The surface this nanobody covers is a largely helical face of the phage gp6-like head-tail connector protein from Salinisphaera. It presents leucines and other nonpolar side chains, interspersed with polar groups and accompanied by loops bearing charged residues.

Target sequence: MAEIITAEEAKEHLRLDDDDTAWLTMALPPVRNAIVLWCGSESRLHDADGDLHECVRLAALVELSRQYIQREGPQQKNQVDWFMQGYSLGPGATALLQPLRKPTVA

Starting binder: QVQLVESGGGLVQAGGSLKVSCAASGRGVIIWFMAWFRQAPGKEREFVSGIYESGKTYYADSVKGRFTISRDNTKNTVSLQMDSLKPEDTAVYYCAAIAASPTGRGGLLLELYWGQGTQVTVSS

Predicted complex (target, then binder):
Amino acid sequence: MAEIITAEEAKEHLRLDDDDTAWLTMALPPVRNAIVLWCGSESRLHDADGDLHECVRLAALVELSRQYIQREGPQQKNQVDWFMQGYSLGPGATALLQPLRKPTVA
Amino acid sequence: QVQLVESGGGLVQAGGSLKVSCAASGRGVIIWFMAWFRQAPGKEREFVSGIYESGKTYYADSVKGRFTISRDNTKNTVSLQMDSLKPEDTAVYYCAAIAASPTGRGGLLLELYWGQGTQVTVSS
Repeated sequence: MAEIITAEEAKEHLRLDDDDTAWLTMALPPVRNAIVLWCGSESRLHDADGDLHECVRLAALVELSRQYIQREGPQQKNQVDWFMQGYSLGPGATALLQPLRKPTVA
Repeated sequence: QVQLVESGGGLVQAGGSLKVSCAASGRGVIIWFMAWFRQAPGKEREFVSGIYESGKTYYADSVKGRFTISRDNTKNTVSLQMDSLKPEDTAVYYCAAIAASPTGRGGLLLELYWGQGTQVTVSS
């Protein structure tokens, strides 16, 4: 299975601690799903050799860092439920993913 | 805030070479990843090459073997050496950087920054 990034890898890159592992575990699936939907399909996340495009990993990290900061704000009281209610990627992640997006067809 | 300044674009004949450079500046941040993207008129922007602070590099398939990315961490400068240029390489080349900054809780915020772009034109 070609995961975008594990909770442990995300923790290390974002310099989070063990107390954040539960949040990362809950946040990664919605972020992954949003990336797949933005690109149009799972296959667009990987190059011809089957390796994950690095911009996908970068987009996940940028988005997780954005969501993590918002989880502590007054306006993000139930951040996990927000993910379930039609979450969409932020501008940093979408800019990194733009080259991989499947064109919309009628 | 991070500022990115590109230089080195220009006009070159097919088969020739050109080097573009980008300098990143910013207070209180580490420039974790630097990259080049390009966009031809009427086309989607595409990833060209990127390099981590560690020196690990990535290339789009279309440029592998022809382009070489390098980085000077003391100056936060990234360069892209472009050899064997083709007319289809004609584009505005944008420098991009991901800056990492500490939060109030000890985690990092990752933010993407873009330069203004530099034109590369390859004539046949």

All structures and outcomes here are computed predictions, none confirmed by experiment. Residues are numbered sequentially along each chain, without an antibody numbering scheme. The binder meets the target through its three variable loops, CDR1 to CDR3, and part of its framework. Each round makes substitutions in the template, the best binder so far, and they carry forward only if they improve on it.

The first round changes leucine 110 to glutamine in CDR3, and the variant is predicted to bind far more weakly than the template. Leu110 rests against target Leu14, Leu61, Val62 and Ser65, and its backbone hydrogen bonds to that serine. With glutamine, no reliable complex emerges, plausibly because a polar amide sheds water at a cost that these mostly nonpolar neighbours cannot repay.

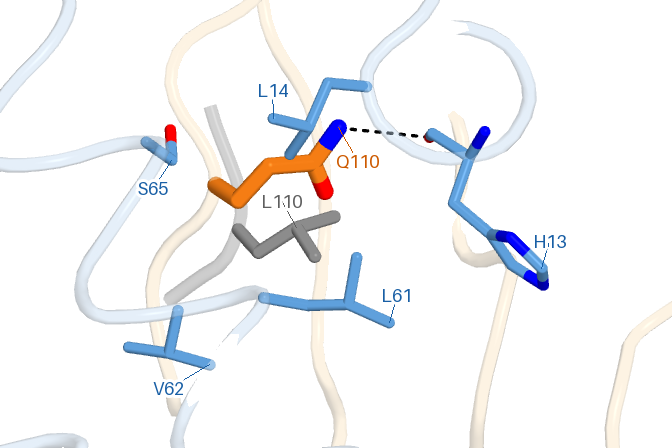
Leucine 110 to glutamine, with the old side chain in gray, the new one in orange and target His13, Leu14, Leu61, Val62 and Ser65 in blue. Dashes in these pictures mark polar contacts in a single prediction; the text counts only contacts that most of the models share.

As a result of changing tyrosine 58 to arginine in CDR2 and glycine 107 to arginine in CDR3, predicted affinity decreases. Arg58 trades a hydrogen bond to target Glu54 for a salt bridge. Where Gly107 only grazes the target, Arg107 reaches its Leu16 and Tyr68 and pairs with its Asp17 and Asp20. Binder Asp61, however, now lies near the similarly charged target Asp49. Added salt bridges need not bring a net gain, since charged groups are already well served by water.

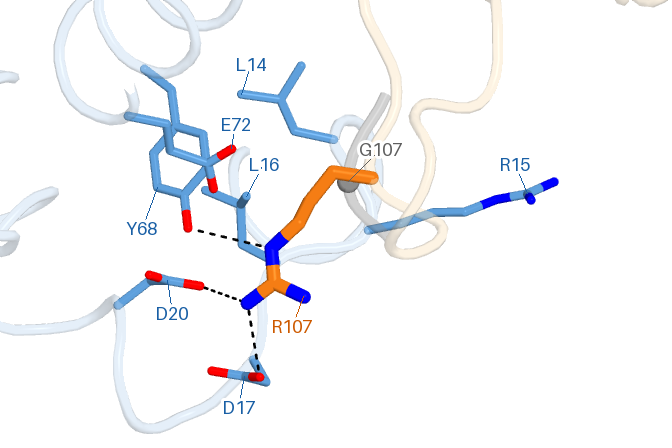
Glycine 107 to arginine, with target Leu16, Asp17, Asp20 and Tyr68.

Against the template, the leucine 112 to methionine variant loses on predicted affinity. This CDR3 leucine touches target Gly92 and Leu96, whereas methionine keeps only Leu96. Its more flexible chain may cost more to hold in place.

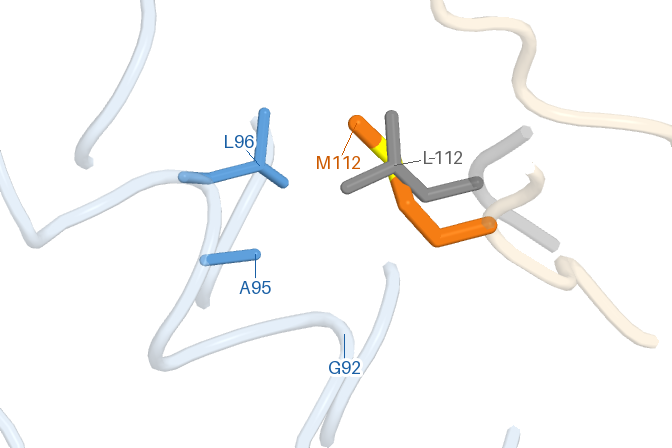
Leucine 112 to methionine, with target Gly92, Ala95 and Leu96.

A binder carrying leucine 108 to glutamate and leucine 110 to arginine is expected to fall far short of the template. Leu108, also in CDR3, lies against target Leu14 and Arg15 and shares a backbone hydrogen bond with Leu14. The variant cannot be placed on the target with confidence. Burying charge where two leucines sat is a likely penalty, though their shares cannot be separated.

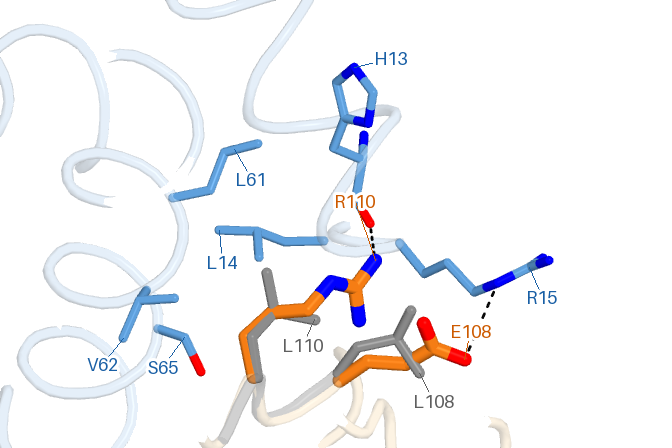
Leucine 108 to glutamate and leucine 110 to arginine, with target Leu14, Arg15, Leu61, Val62 and Ser65.

On changing isoleucine 98 to tyrosine in CDR3, computed affinity drops steeply. Ile98 sits against target Leu58 and Val62, and tyrosine leaves no dependable binding arrangement. The site probably lacks room for a large ring with a polar tip.

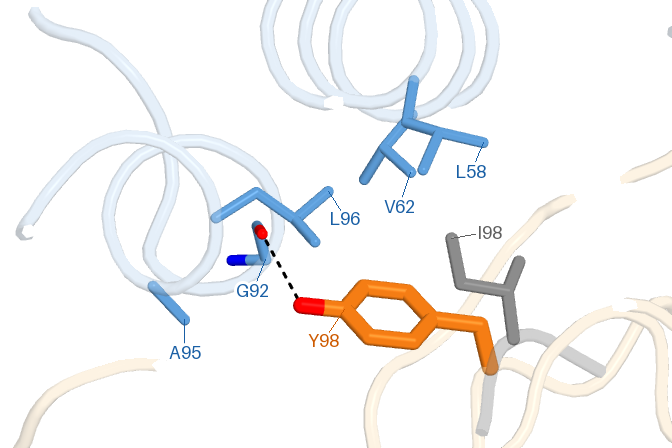
Isoleucine 98 to tyrosine, with target Leu58, Val62 and Leu96.

The variant combining arginine 105 to glutamine with leucine 110 to glutamine loses heavily on predicted affinity. In the template, Arg105 of CDR3 forms a salt bridge with target Glu72 while lying near the positive target Arg71. Removing its charge does not rescue Gln110, and the binding mode is again uncertain.

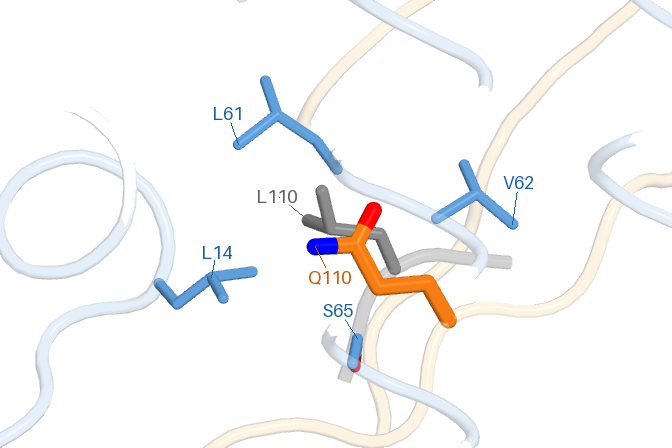
Leucine 110 to glutamine, with target Leu14, Leu61, Val62 and Ser65.

With leucine 110 to asparagine, the binder is predicted to underperform the template by a wide margin. No trustworthy complex replaces the one in which leucine meets target Leu14, Leu61 and Val62. Asparagine branches much as leucine does, which suggests that the site needs nonpolar character as well as shape.

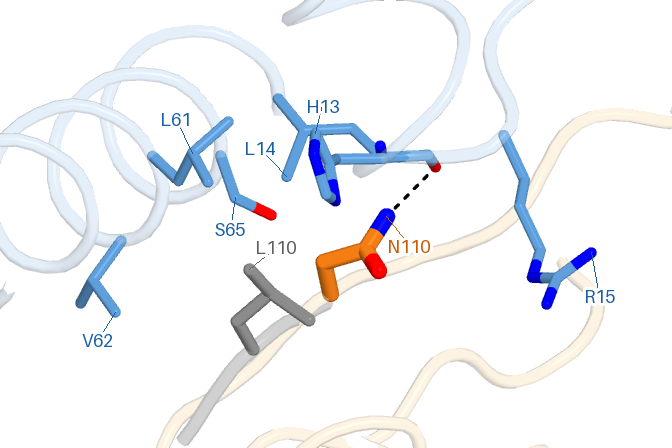
Leucine 110 to asparagine, with target Leu14, Leu61, Val62 and Ser65.

Changing isoleucine 31 to leucine in CDR1 and glycine 107 to proline lowers modelled affinity. Neither residue at 31 keeps a lasting contact. Pro107 settles against target Leu14, Leu16 and Tyr68, but binder Arg105 loses its salt bridge and binder Leu109 leaves target Ser65. Proline restricts the backbone and may shift the surrounding loop.

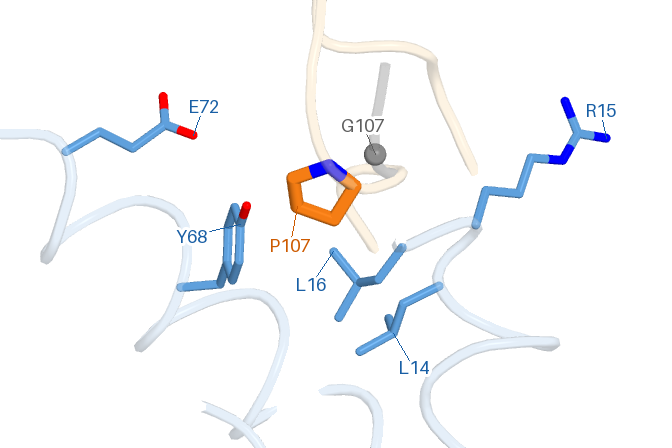
Glycine 107 to proline, with target Leu14, Leu16 and Tyr68.

Against the template, the variant with isoleucine 30 to threonine in CDR1 and glycine 104 to serine in CDR3 wins on predicted affinity. Neither position consistently touches the target before or after, so the contacts do not explain the gain. Both substitutions enter the template.

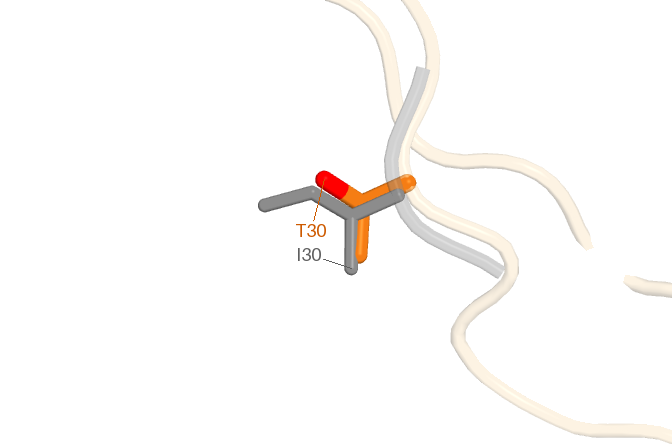
Isoleucine 30 to threonine, with no target residue near enough to draw.

A binder bearing phenylalanine 33 to arginine and tyrosine 58 to histidine is expected to bind much more weakly than this new template. Phe33 of CDR1 covers target Leu58, and binder Tyr58 hydrogen bonds to target Glu54. The variant finds no convincing fit. A charge facing leucine is a plausible cause, but neither substitution is tested alone.

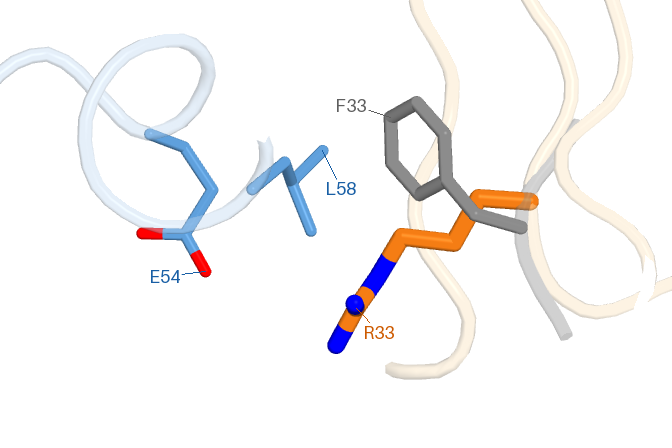
Phenylalanine 33 to arginine, with target Glu54 and Leu58.

As a result of isoleucine 31 to leucine and tyrosine 58 to valine, predicted affinity increases, and both join the template. Leu31 has no stable contact. Val58 still leans on target Glu54 without the hydrogen bond, and binder Phe47 loses contact with target Pro99. That hydrogen bond appears dispensable, although these losses do not account for the improvement.

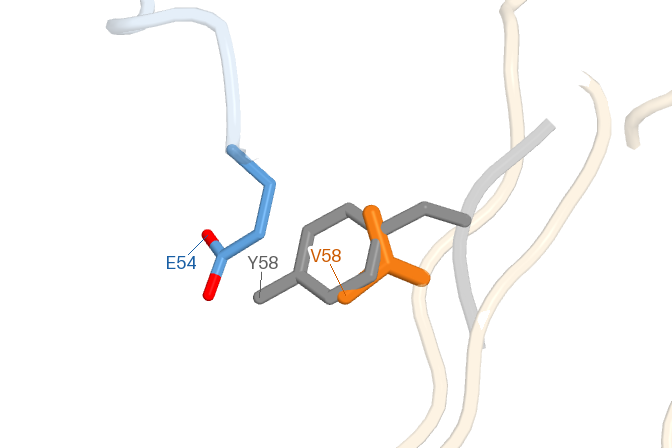
Tyrosine 58 to valine, with target Glu54.

The variant with glycine 107 to phenylalanine and leucine 109 to isoleucine loses to the template on computed affinity. Phe107 gains target Leu16 and Tyr68, while Ile109 keeps target Ile69 but gives up Ser65. Binder Thr103 also leaves Ile69, and framework Glu44 loses its hydrogen bond to target Gln98. The new packing seems to come at the expense of the existing fit.

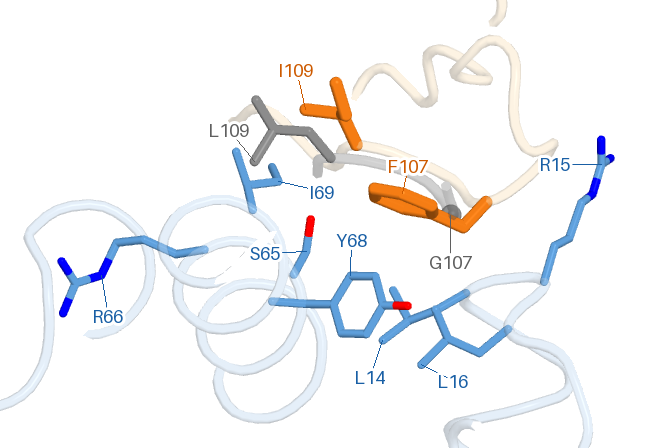
Glycine 107 to phenylalanine and leucine 109 to isoleucine, with target Leu16, Ser65, Tyr68 and Ile69.

Carrying glycine 106 to leucine in CDR3, the binder is predicted to trail far behind the template. Glycine brushes target Tyr68, and leucine adds only glancing contact with target Arg15 and Leu16, while binder Leu109 loses target Ser65. The loop may need a backbone conformation that glycine adopts more readily.

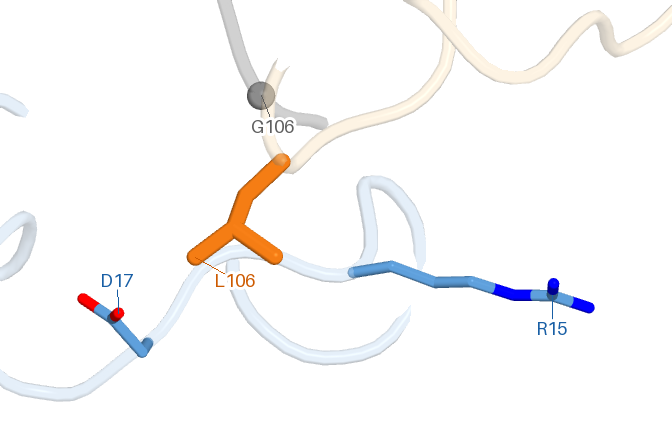
Glycine 106 to leucine, with target Arg15 and Asp17.

After tyrosine 52 to histidine in CDR2 and leucine 108 to phenylalanine, modelled affinity falls sharply. His52 retains a hydrogen bond to target Glu54 but loses the tyrosine's packing against target Glu54 and Leu58. Phe108 preserves the leucine's contacts. Lost packing or the bulkier ring could contribute, and the contacts do not settle which.

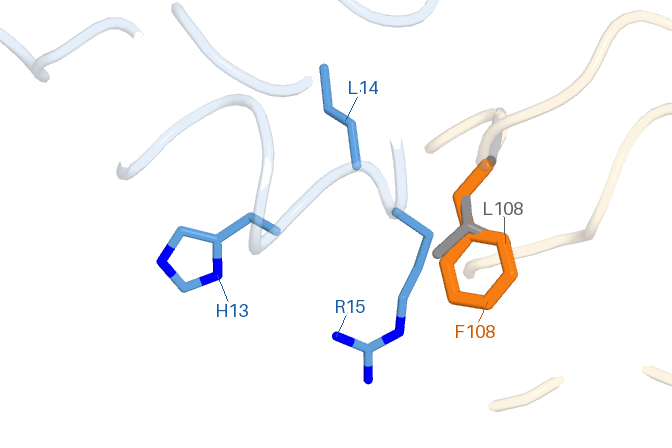
Leucine 108 to phenylalanine, with target His13, Leu14 and Arg15.

Against the template, the variant with tyrosine 52 to serine and leucine 112 to alanine roughly ties on predicted affinity and is not adopted. Ser52 has no steady hold on the target, and Ala112 keeps only target Leu96. In the framework, Trp114 gains Leu96, Phe47 moves from target Cys55 to Glu54, and Glu44 loses its hydrogen bond. The new framework packing may compensate for the smaller side chains, so neither Tyr52 nor contact with target Gly92 looks essential.

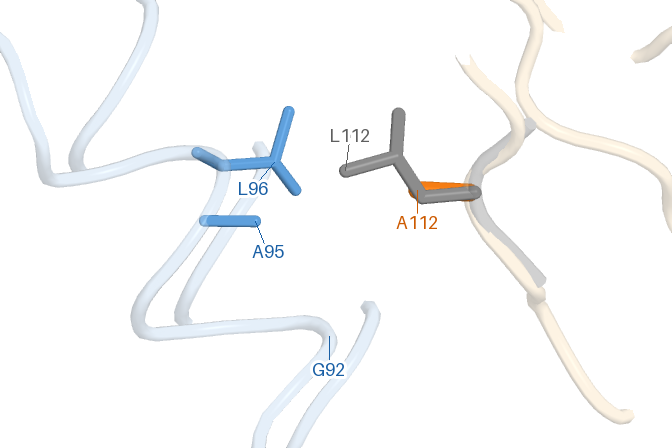
Leucine 112 to alanine, with target Gly92, Ala95 and Leu96.

A binder with threonine 103 to leucine and leucine 109 to histidine, both in CDR3, is expected to underperform the template. Both positions keep target Ile69. Leu103 adds target Tyr68, to which binder Arg105 now hydrogen bonds, but His109 loses target Ser65. Histidine may fit this helix less well than leucine, though its effect is not isolated.

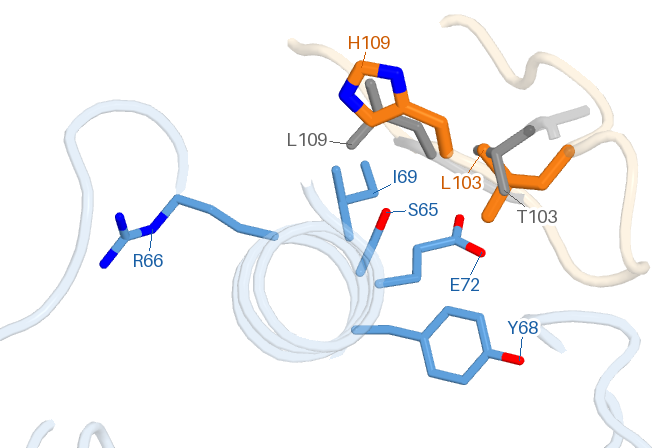
Threonine 103 to leucine and leucine 109 to histidine, with target Ser65, Tyr68 and Ile69.

With threonine 30 to serine and leucine 31 to isoleucine, predicted affinity holds about level, and the template stands. These CDR1 positions make no persistent contact in either form, consistent with their tolerance of conservative substitutions.

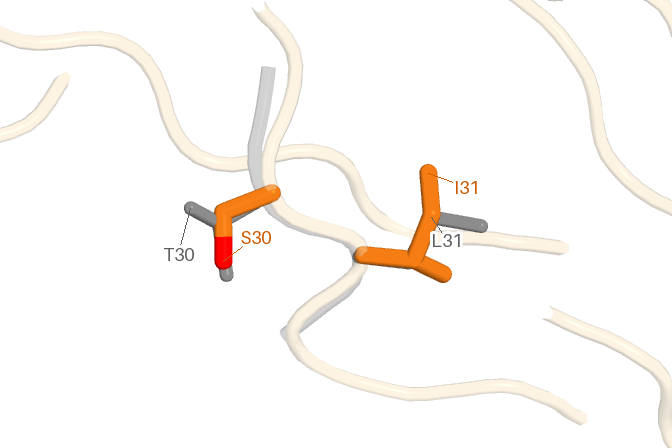
Threonine 30 to serine and leucine 31 to isoleucine, with no target residue near enough to draw.

The tryptophan 32 to phenylalanine variant wins on computed affinity and becomes the template. In CDR1, Trp32 spans target His13, Leu58 and Leu61, whereas Phe32 keeps just His13 and Leu61. The smaller ring may sit more comfortably there, although no new contact explains the gain.

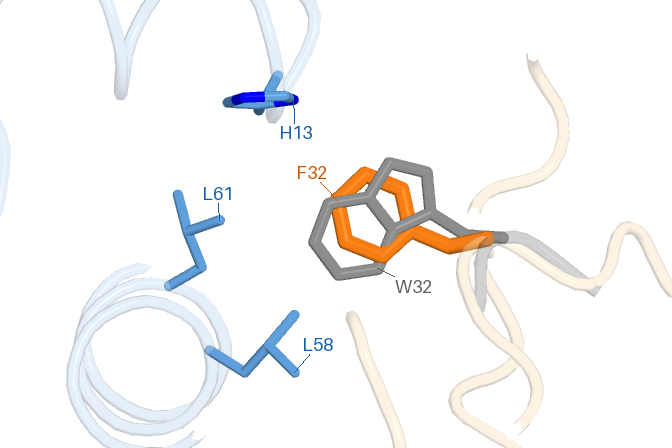
Tryptophan 32 to phenylalanine, with target His13, Leu58 and Leu61.

Bearing arginine 105 to tryptophan and leucine 109 to threonine, the binder is predicted to bind far less well than the template. By this round, Arg105 makes hydrogen bonds with target Ile69 and Arg71 alongside its salt bridge to Glu72. Trp105 lies against Ile69 and Glu72 without those polar links, and Thr109 keeps Ile69 but loses target Ser65. Both losses probably loosen the loop's grip.

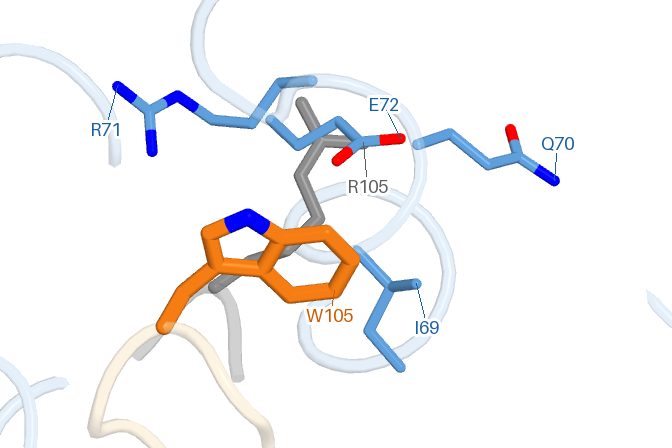
Arginine 105 to tryptophan, with target Ile69, Gln70, Arg71 and Glu72.

The best design overall carries isoleucine 30 to threonine, isoleucine 31 to leucine, tryptophan 32 to phenylalanine, tyrosine 58 to valine and glycine 104 to serine. Its interface is modelled with confidence, and its predicted binding is far better than that of the starting binder.

Final binder: QVQLVESGGGLVQAGGSLKVSCAASGRGVTLFFMAWFRQAPGKEREFVSGIYESGKTVYADSVKGRFTISRDNTKNTVSLQMDSLKPEDTAVYYCAAIAASPTSRGGLLLELYWGQGTQVTVSS

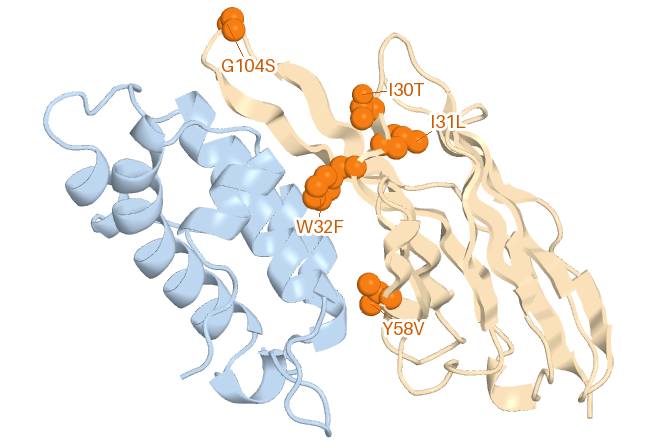
The whole final complex, with the target in pale blue, the binder in pale orange and the side chains that differ from the start as orange spheres.

For this target, the predictions favor a binder built around closely fitting aliphatic side chains in CDR3. The clearest cases are Leu110, against target Leu14, Leu61 and Val62, and Ile98, against target Leu58 and Val62. Paired substitutions give less direct support for binder Leu108, Phe33 and Arg105, the last facing target Glu72. Binder Leu109 also seems worth keeping, since predicted affinity falls whenever its packing against target Ser65 is lost.

Elsewhere on the binder, the predictions prefer phenylalanine to tryptophan at 32 and leucine to methionine at 112, and they favor Thr30 with Ser104 and Leu31 with Val58 as pairs. They argue against polar or charged residues at 110, tyrosine at 98 and bulk in place of Gly106. Gly107 is probably best retained too: its replacements, always tested with another substitution, add contacts while predicted binding declines.